# Mutating a minibinder against a Chryseobacterium YD repeat-containing protein

Target sequence: MKKTAALLLGLAGILSSAQTSSFVFNNYNTYDAVGRLMTCSPTPGLIKYMYASPNGNFGSYTMPAGISSSYASFGTTGLAPFPMNMMQWNVTDPSNTNNNASYPYNHNFITSTMSAINEWASFHFTLRDSSGNAIDSYLVGDPAITINAGVTANAYQIGANSGIESEWFTITTSNGKVTYFNIYP

Starting binder sequence: SEEREIIREMMRLLHEKLSEERLEEFAEALMQAGSVEETRSVQLEYARKYLPKGDTEPFFTFFER

Computed backbone of the complex, before any changes:
């Protein structure tokens, strides 16, 4: 327990190129957020990216109303009751399409190769009410990272119809990096 | 909004001022939180126990008073 957490957090202050930030999301609102959760490289010219695909689907990732959850790395499942059994990653590599595949979260390609070059980057989502109606659409993430995948994300975005705020920020400490994604009440 | 600003400042201070050991404990506790209410409880617990009292009054005023 202590050693695993210390290893993940303690690598941020050293030249550890293998360290991907932990990802924490909080949906403080009453609407579900349904969309595409993307990682990409913060390094210009590395153009591999991937989307979270819970339960093996090439599709949407849902952050339910009122739920918090987290991932310590790309190679872990979420700890809260939110796509409980597994994440797969849909990888796209424009420079080598042989790498285009869906990988289990614990596959070495995810835990070694992608974890060395990618970061949590953005969530492109729609807020939906209980009837499934679209309330607002967002592309929230770190624009300094997403630009490398050709995506223009907003670190902070207000929904045009609802006024609901969403935000993406990363906090770097001597012990590691944590990326937070929030949908506010 | 005020809630966004309070949450952002609380998280910034927690990451800045907690010792390495306490930050590891905090991160593990957040990973066990499955709802925004549990997340808030963890954040406020760590703020109350470990942050300077002059920094934390706005958080408790907003969420608990």
């Amino acid at each position: 327990m202590k050693k695993t957490a210390a290893l993940l957090l303690g690598l941020a202050g050293i030249l550890s190129s293998a360290q991907t930030s932990s990802f924490v999301f909080n949906n403080y609102n009453t609407y579900d957020a349904v969309g595409r959760l993307m990682t990409c490289s913060p390094t210009p010219g590395l153009i591999k990216y991937m989307y979270a695909s819970p339960n093996g689907n090439f599709g949407s990732y849902t952050m339910p109303a009122g739920i918090s959850s987290s991932y310590a790395s790309f190679g872990t499942t979420g700890l809260a009751p939110f796509p409980m059994n597994m994440m797969q990653w849909n990888v796209t590599d424009p420079s080598n399409t042989n790498n285009n595949a869906s990988y289990p979260y614990n596959h070495n390609f995810i835990t070694s190769t992608m974890s060395a070059i990618n970061e949590w980057a953005s969530f492109h989502f729609t807020l939906r009410d209980s009837s499934g109606n679209a309330i607002d659409s967002y592309l929230v993430g770190d624009p300094a990272i997403t630009i490398n995948a050709g995506v223009t994300a907003n670190a902070y975005q207000i929904g045009a119809n609802s006024g609901i705020e969403s935000e993406w920020f990363t906090i770097t400490t001597s012990n590691g990096k944590v990326t937070y994604f929030n949908i506010y009440p | 909004s005020e809630e966004r600003e309070i949450i952002r400042e609380m998280m910034r201070l927690l990451h800045e001022k907690l010792s390495e050991e306490r930050l590891e404990e905090f991160a593990e506790a957040l990973m066990q939180a499955g709802s925004v209410e549990e997340t808030r409880s963890v954040q406020l617990e760590y703020a109350r126990k470990y942050l300077p009292k002059g920094d934390t009054e706005p958080f408790f005023t907003f969420f608990e008073r």

All structures here are computed, and the effects on binding are predictions that no experiment has tested.

## Design 1: M11L/A27M

In the starting binder, our first reference, Met11 in helix 1 rests on target Tyr180, while Ala27 in helix 2 makes no lasting contact. The binder bearing M11L/A27M is predicted to stick far better and becomes the reference.

Leu11 touches target Phe169 as well as Tyr180, and Met27 reaches target Val178. Fuller coverage of this hydrophobic patch probably outweighs a lost salt bridge between binder Arg4 and target Glu165, though either mutation could be responsible.

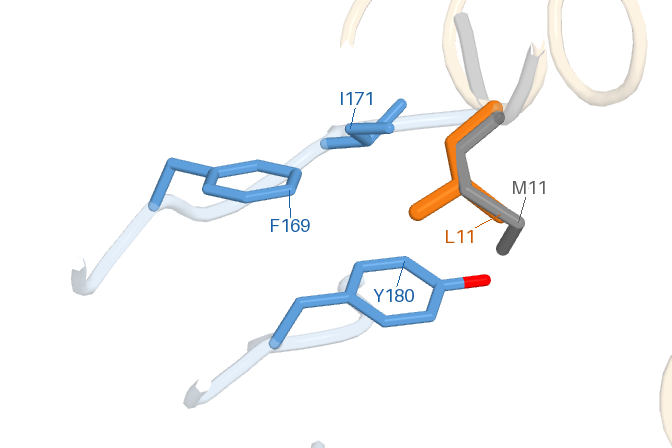
M11L near target Phe169, Ile171 and Tyr180, with the old side chain gray, the new one orange and target residues blue. In every panel, a dashed line is a polar contact in that particular model; only those that persist from model to model count as bonds in the text.

## Design 2: R4L/A33S/S35D

Binder Arg4 lies against target Tyr156 and Tyr184 and forms a salt bridge with Glu167. In the binder loop before helix 3, Ala33 grazes target Ser68 and Ser69, and Ser35 makes a backbone hydrogen bond to Ser68. This variant shows poorer predicted binding and is dropped.

Leu4 keeps the tyrosine contacts without the salt bridge, Ser33 changes little, and Asp35 loses the hydrogen bond. Either loss might contribute.

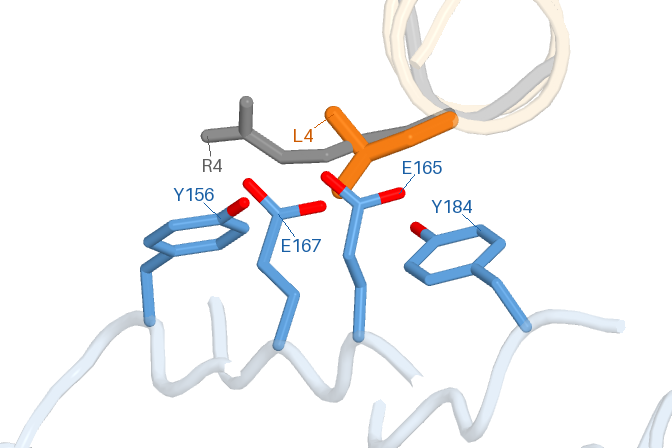
R4L beside target Tyr156, Glu165, Glu167 and Tyr184.

## Design 3: R4I/E37A

Arg4 changes again, along with Glu37 in helix 3, which brushes target Gly66. What R4I/E37A does in the model is reduce binding sharply, so the reference stays.

Ala37 makes no lasting contact. Ile4 loses target Tyr156 and Glu167, and binder Ser1 loses its hydrogen bonds to target Glu165. A short, beta-branched side chain may lack the reach needed here.

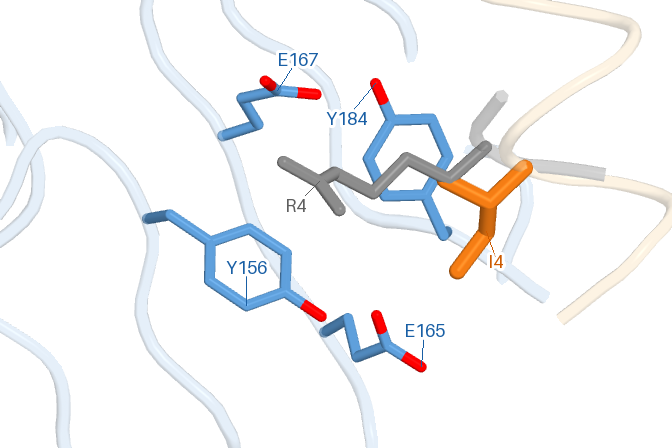
R4I beside target Tyr156, Glu165, Glu167 and Tyr184.

## Design 4: S1R/E20Q

Binder Ser1 hydrogen-bonds to target Glu165, and Glu20 in helix 2 skims target Asn175. The mutant is expected to stick less well than the reference and is set aside.

Arg1 trades the Glu165 bonds for one to the backbone of target Pro185, while Gln20 gains one to Asn175. The new bonds may not repay those lost.

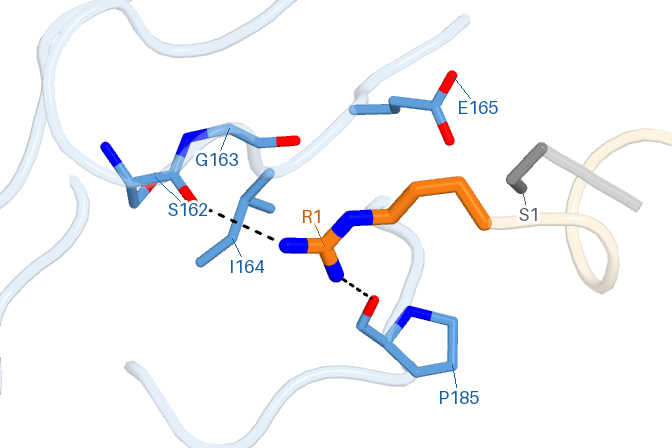
S1R near target Glu165 and Pro185.

## Design 5: E28I/R40L

Binder Glu28 has no regular partner, and Arg40 in helix 3 only grazes target Tyr28. Predicted binding is essentially unchanged, and neither mutation is kept.

Ile28 brushes target Ala6, and Leu40 settles against Tyr28. That gain may be offset elsewhere, as the backbones of binder Ser35 and Val36 lose their bonds to target Ser68.

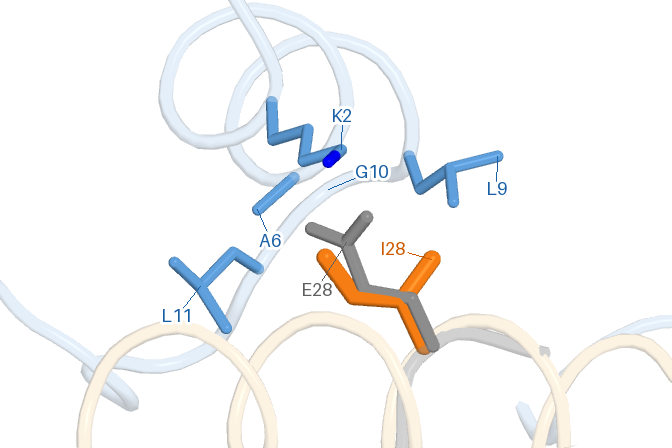
E28I near target Ala6, Leu9, Gly10 and Leu11.

## Design 6: E24Y/S35L

Binder Glu24 lightly touches target Asn175, and Ser35 bonds through its backbone to target Ser68. Together these mutations greatly reduce predicted binding and are discarded.

The model finds no reliable placement for this binder, so there are no contacts to tell us which larger side chain is the trouble.

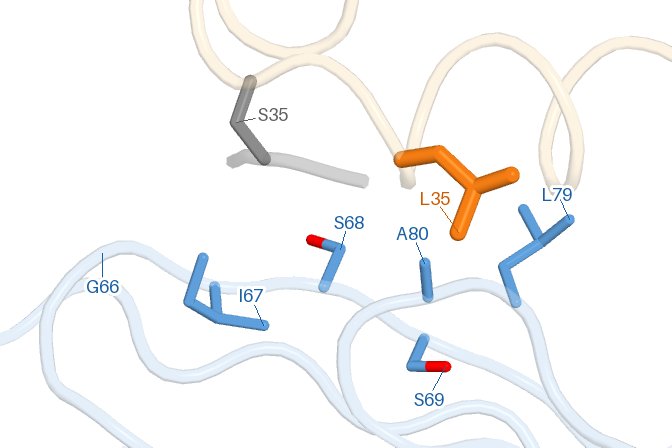
S35L, overlaid on the reference pose, near target Gly66, Ile67 and Ser68.

## Design 7: R4M/L30I

Arg4, with its salt bridge to target Glu167, changes alongside Leu30, which leans from helix 2 onto target Tyr180. This binder is predicted to stick about as well as the reference, which stays.

Met4 retains target Tyr156 and Tyr184, and Ile30 shifts to target Val24. The salt bridge therefore looks dispensable. Methionine may mimic arginine's long, flexible stem better than leucine or isoleucine, although each came with other mutations.

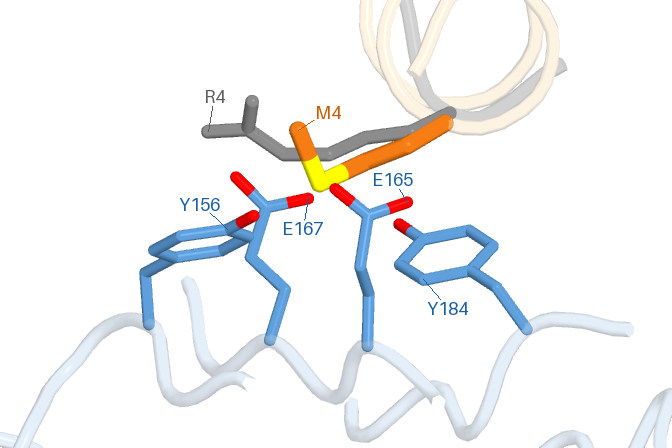
R4M beside target Tyr156, Glu165, Glu167 and Tyr184.

## Design 8: V36A

Binder Val36, at the start of helix 3, nestles among target Asn26, Asn27, Tyr28 and Gly66. The V36A variant shows much poorer computed binding and is rejected.

Ala36 keeps the backbone hydrogen bond to Gly66 but no longer reaches either asparagine, and the nearby backbone bonds to target Ser68 disappear. This lone mutation suggests that valine's bulk seats this end of the binder.

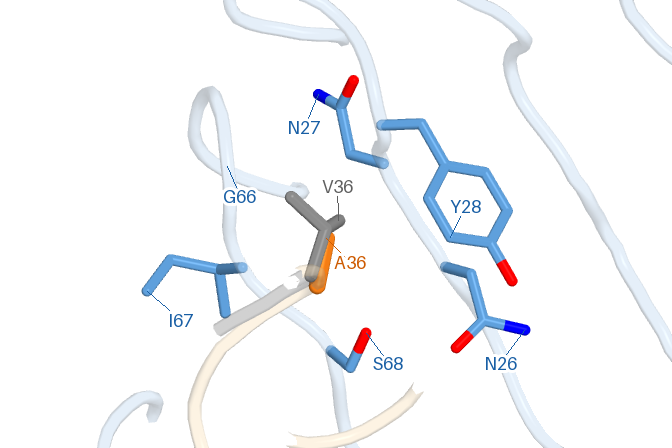
V36A among target Asn26, Asn27, Tyr28 and Gly66.

## Design 9: E28D

Binder Glu28 makes no persistent contact with the target. Shortening it leaves predicted binding as it was, and the reference stands.

Asp28 has no partner either, as one might expect when the charge is preserved outside the interface.

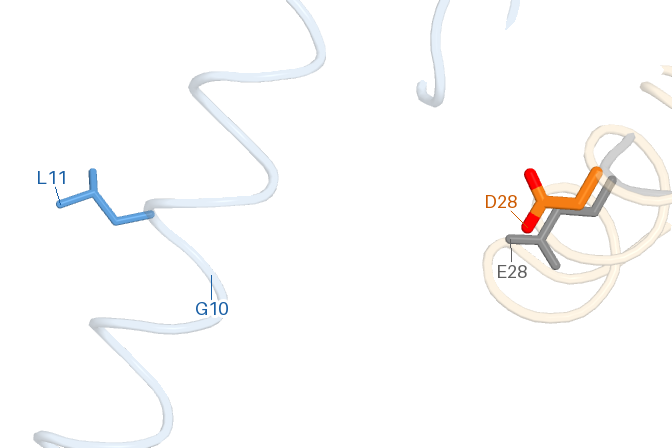
E28D near target Gly10 and Leu11.

## Design 10: E20Q/L23M/M27E

Along helix 2, Glu20 skims target Asn175, Leu23 rests on target Thr173, and Met27 covers target Val178. The triple mutant is predicted to stick far less well and is dropped.

Gln20 remains peripheral, while Met23 and Glu27 both lose contact, as do the Ser35 and Val36 backbone bonds to target Ser68. A carboxylate facing hydrophobic Val178 is a likely liability, though it is not tested alone.

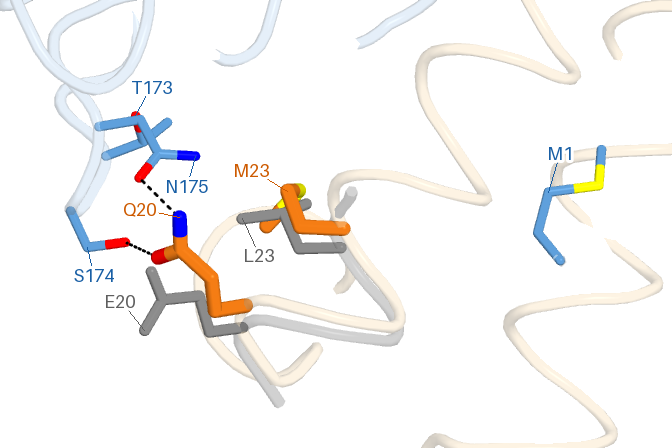
E20Q and L23M near target Thr173, Ser174 and Asn175.

## Design 11: L11R/E20L/E24A

Binder Leu11 sits against target Phe169 and Tyr180, while Glu20 and Glu24 brush target Asn175. The variant shows far poorer predicted binding and goes no further.

Leu20 and Ala24 stay marginal. Arg11 hydrogen-bonds to target Tyr28 but abandons Phe169, and several bonds to target Ser68 vanish. Putting a charge into the hydrophobic patch is probably costly.

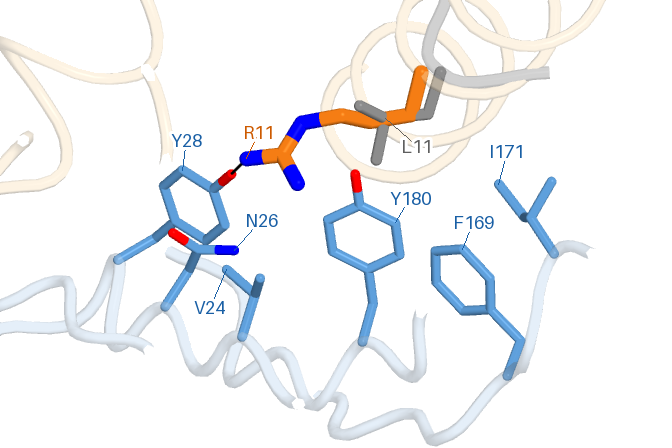
L11R among target Tyr28, Phe169, Ile171 and Tyr180.

## Design 12: E25L/G34M

Binder Glu25 has no stable target contact, and Gly34 makes a backbone-to-backbone hydrogen bond with target Ser68. These mutations leave modeled binding where it was and are not retained.

Leu25 still has no partner. Met34 keeps the bond, which needs no particular side chain, and touches target Pro81 to no evident benefit.

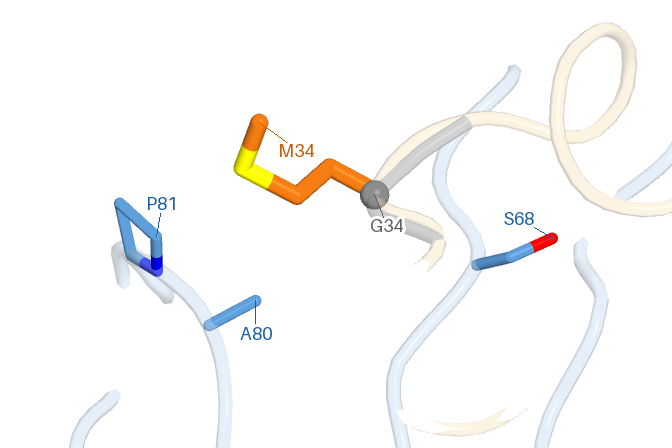
G34M near target Ser68, Ala80 and Pro81.

## Design 13: E3R/R8M/L30F

Binder Glu3 touches target Pro185, Arg8 lies on target Phe169 and pairs with Glu167, and Leu30 meets target Tyr180. This binder is expected to stick about as well as the reference, which remains.

Arg3 keeps Pro185, Met8 keeps only Phe169, and Phe30 adds target Val24. The extra packing may balance the loss of the salt bridge and of several bonds to target Ser68.

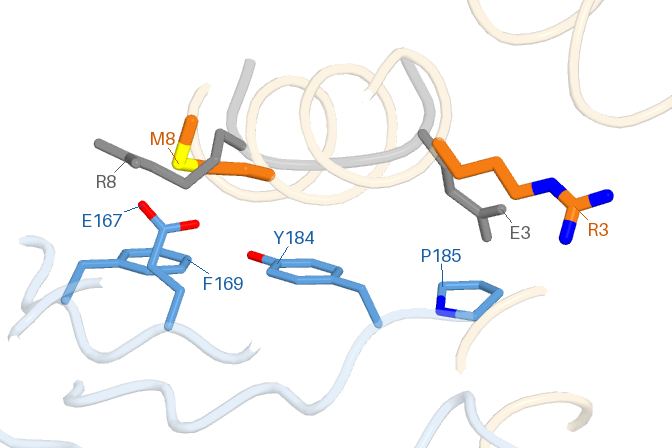
R8M and E3R near target Glu167, Phe169, Tyr184 and Pro185.

## Design 14: E24Q/E28M/A33P

Binder Glu24 grazes target Asn175, Glu28 is free, and Ala33 brushes target Ser68 and Ser69. Predicted binding is much poorer, and the design is discarded.

The binder shifts, bringing Gln24 and Met28 toward target Leu15, while binder Met31 loses target Ala72 and Val36 loses target Asn26. Pro33, now out of contact, may distort the loop. However, every design that replaces Glu24 fares much worse, which its slight contact does not explain.

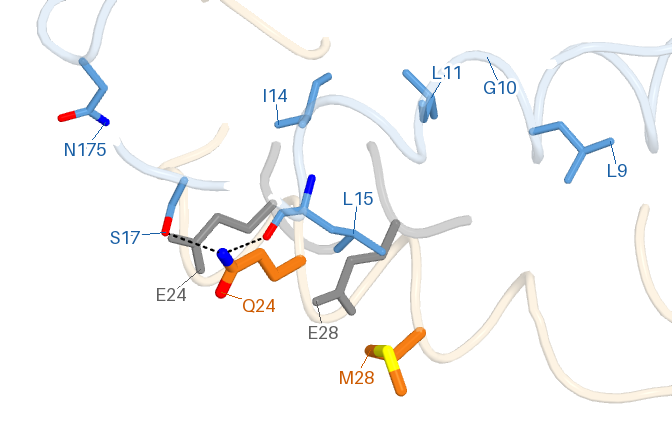
E24Q and E28M near target Leu11, Leu15 and Asn175.

## Design 15: R40I

Binder Arg40 makes only glancing contact with target Tyr28. What R40I does is boost predicted binding, and this design becomes the reference.

Ile40 lies against the tyrosine, presumably a better hydrophobic match. The gain comes despite binder Ser35, Val36 and Thr39 losing their hydrogen bonds to target Ser68, so those losses alone are a weak explanation for earlier setbacks. Leucine gave no net gain here, but it came with E28I.

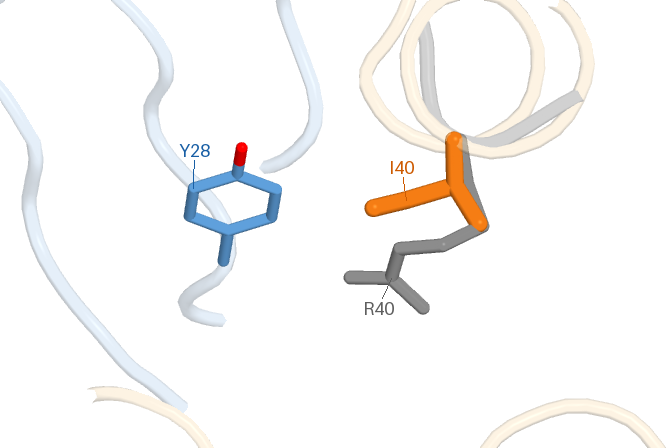
R40I beside target Tyr28.

## Design 16: M31Y/S35T

Binder Met31 contacts target Ser22, Ser70, Ala72 and Leu79, while Ser35 now only skims target Gly66 through Ser68. The mutant is predicted to stick about as well as the reference and is not adopted.

Tyr31 gains a hydrogen bond to Ser22 but loses Ala72 and a backbone bond to Ser70, apparently an even trade. Thr35 behaves like the serine.

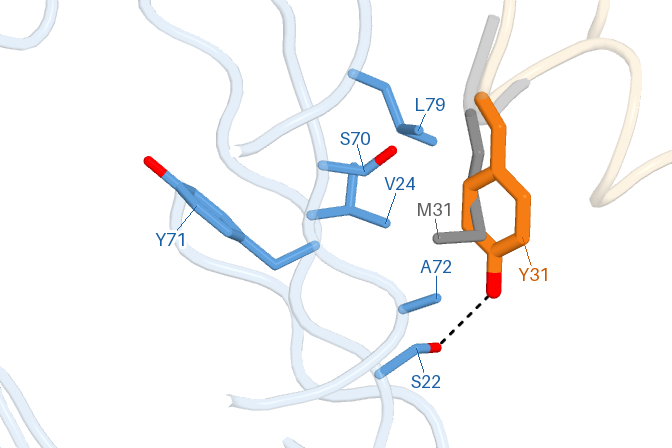
M31Y among target Ser22, Ser70, Ala72 and Leu79.

## Design 17: E3F/R8V/Q32S

Binder Glu3 touches target Pro185, Arg8 contacts target Glu167 and Phe169, and Gln32 has no steady partner. This variant shows better predicted binding and becomes the reference.

Phe3 spans target Tyr28, Tyr184 and Pro185, Val8 keeps Phe169 without the salt bridge, and Ser32 grazes target Leu79. The new aromatic packing is the likeliest source of the gain, though the mutations are not separated.

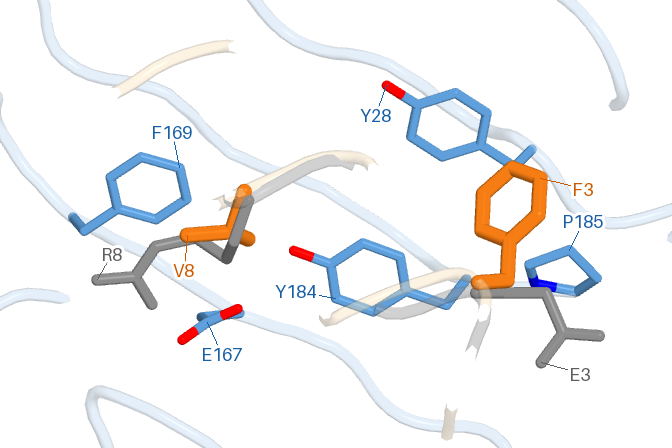
R8V and E3F near target Tyr28, Glu167, Phe169, Tyr184 and Pro185.

## Design 18: G34L

Binder Gly34 still pairs its backbone with that of target Ser68. G34L leaves predicted binding as it was and is not kept.

Leu34 preserves that bond and touches target Leu79 and Pro81, but binder Met31 loses its bond to target Ser70. As with methionine, added bulk here seems to buy little.

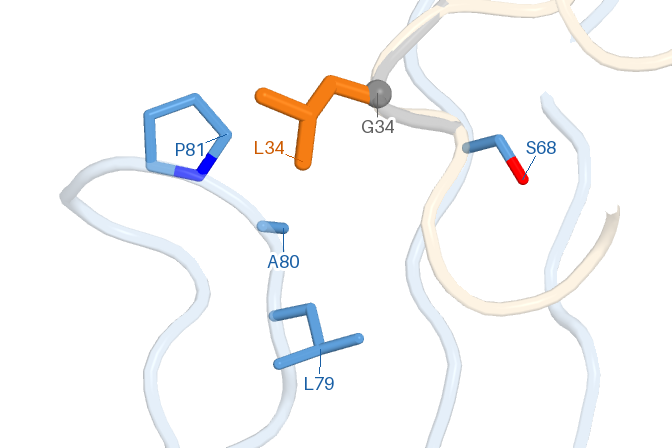
G34L near target Ser68, Leu79 and Pro81.

## What this target wants from a binder

The best binder is design 17, carrying E3F/R8V/M11L/A27M/Q32S/R40I, with far better predicted binding than the start.

Final binder sequence: SEFREIIVEMLRLLHEKLSEERLEEFMEALMSAGSVEETISVQLEYARKYLPKGDTEPFFTFFER

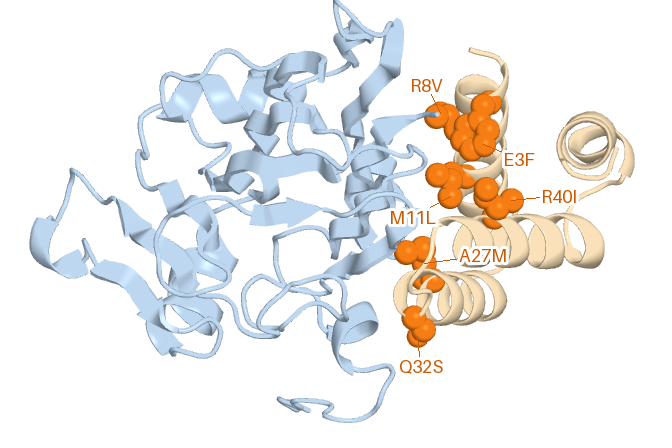
The final complex, with the target pale blue, the binder pale orange and the side chains that differ from the start as orange spheres.

The predictions favor hydrophobic coverage of two target surfaces. On the strands bearing Phe169, Val178 and Tyr180, they favor nonpolar binder side chains such as Val8, Leu11, Met27 and Leu30, alongside binder His15, which hydrogen-bonds to Tyr180 and was never varied. Around target Tyr28, Tyr184 and Pro185, they favor an aromatic ring at binder position 3, valine at 36 and isoleucine at 40. Only those last two are supported by single mutations.

Binder position 4 does best with a long, flexible side chain, and Ser1 and the backbones of Gly34 and Val36 supply hydrogen bonds worth keeping. Positions 31 and 34 tolerate larger residues without gain.

The predictions argue against shrinking Val36 and, less directly, against charges at 11 or 27, branched residues at 4, proline at 33 and replacing Glu20 or Glu24. Extra contacts at the rim often change little, and several salt bridges and hydrogen bonds appear expendable when the hydrophobic fit improves.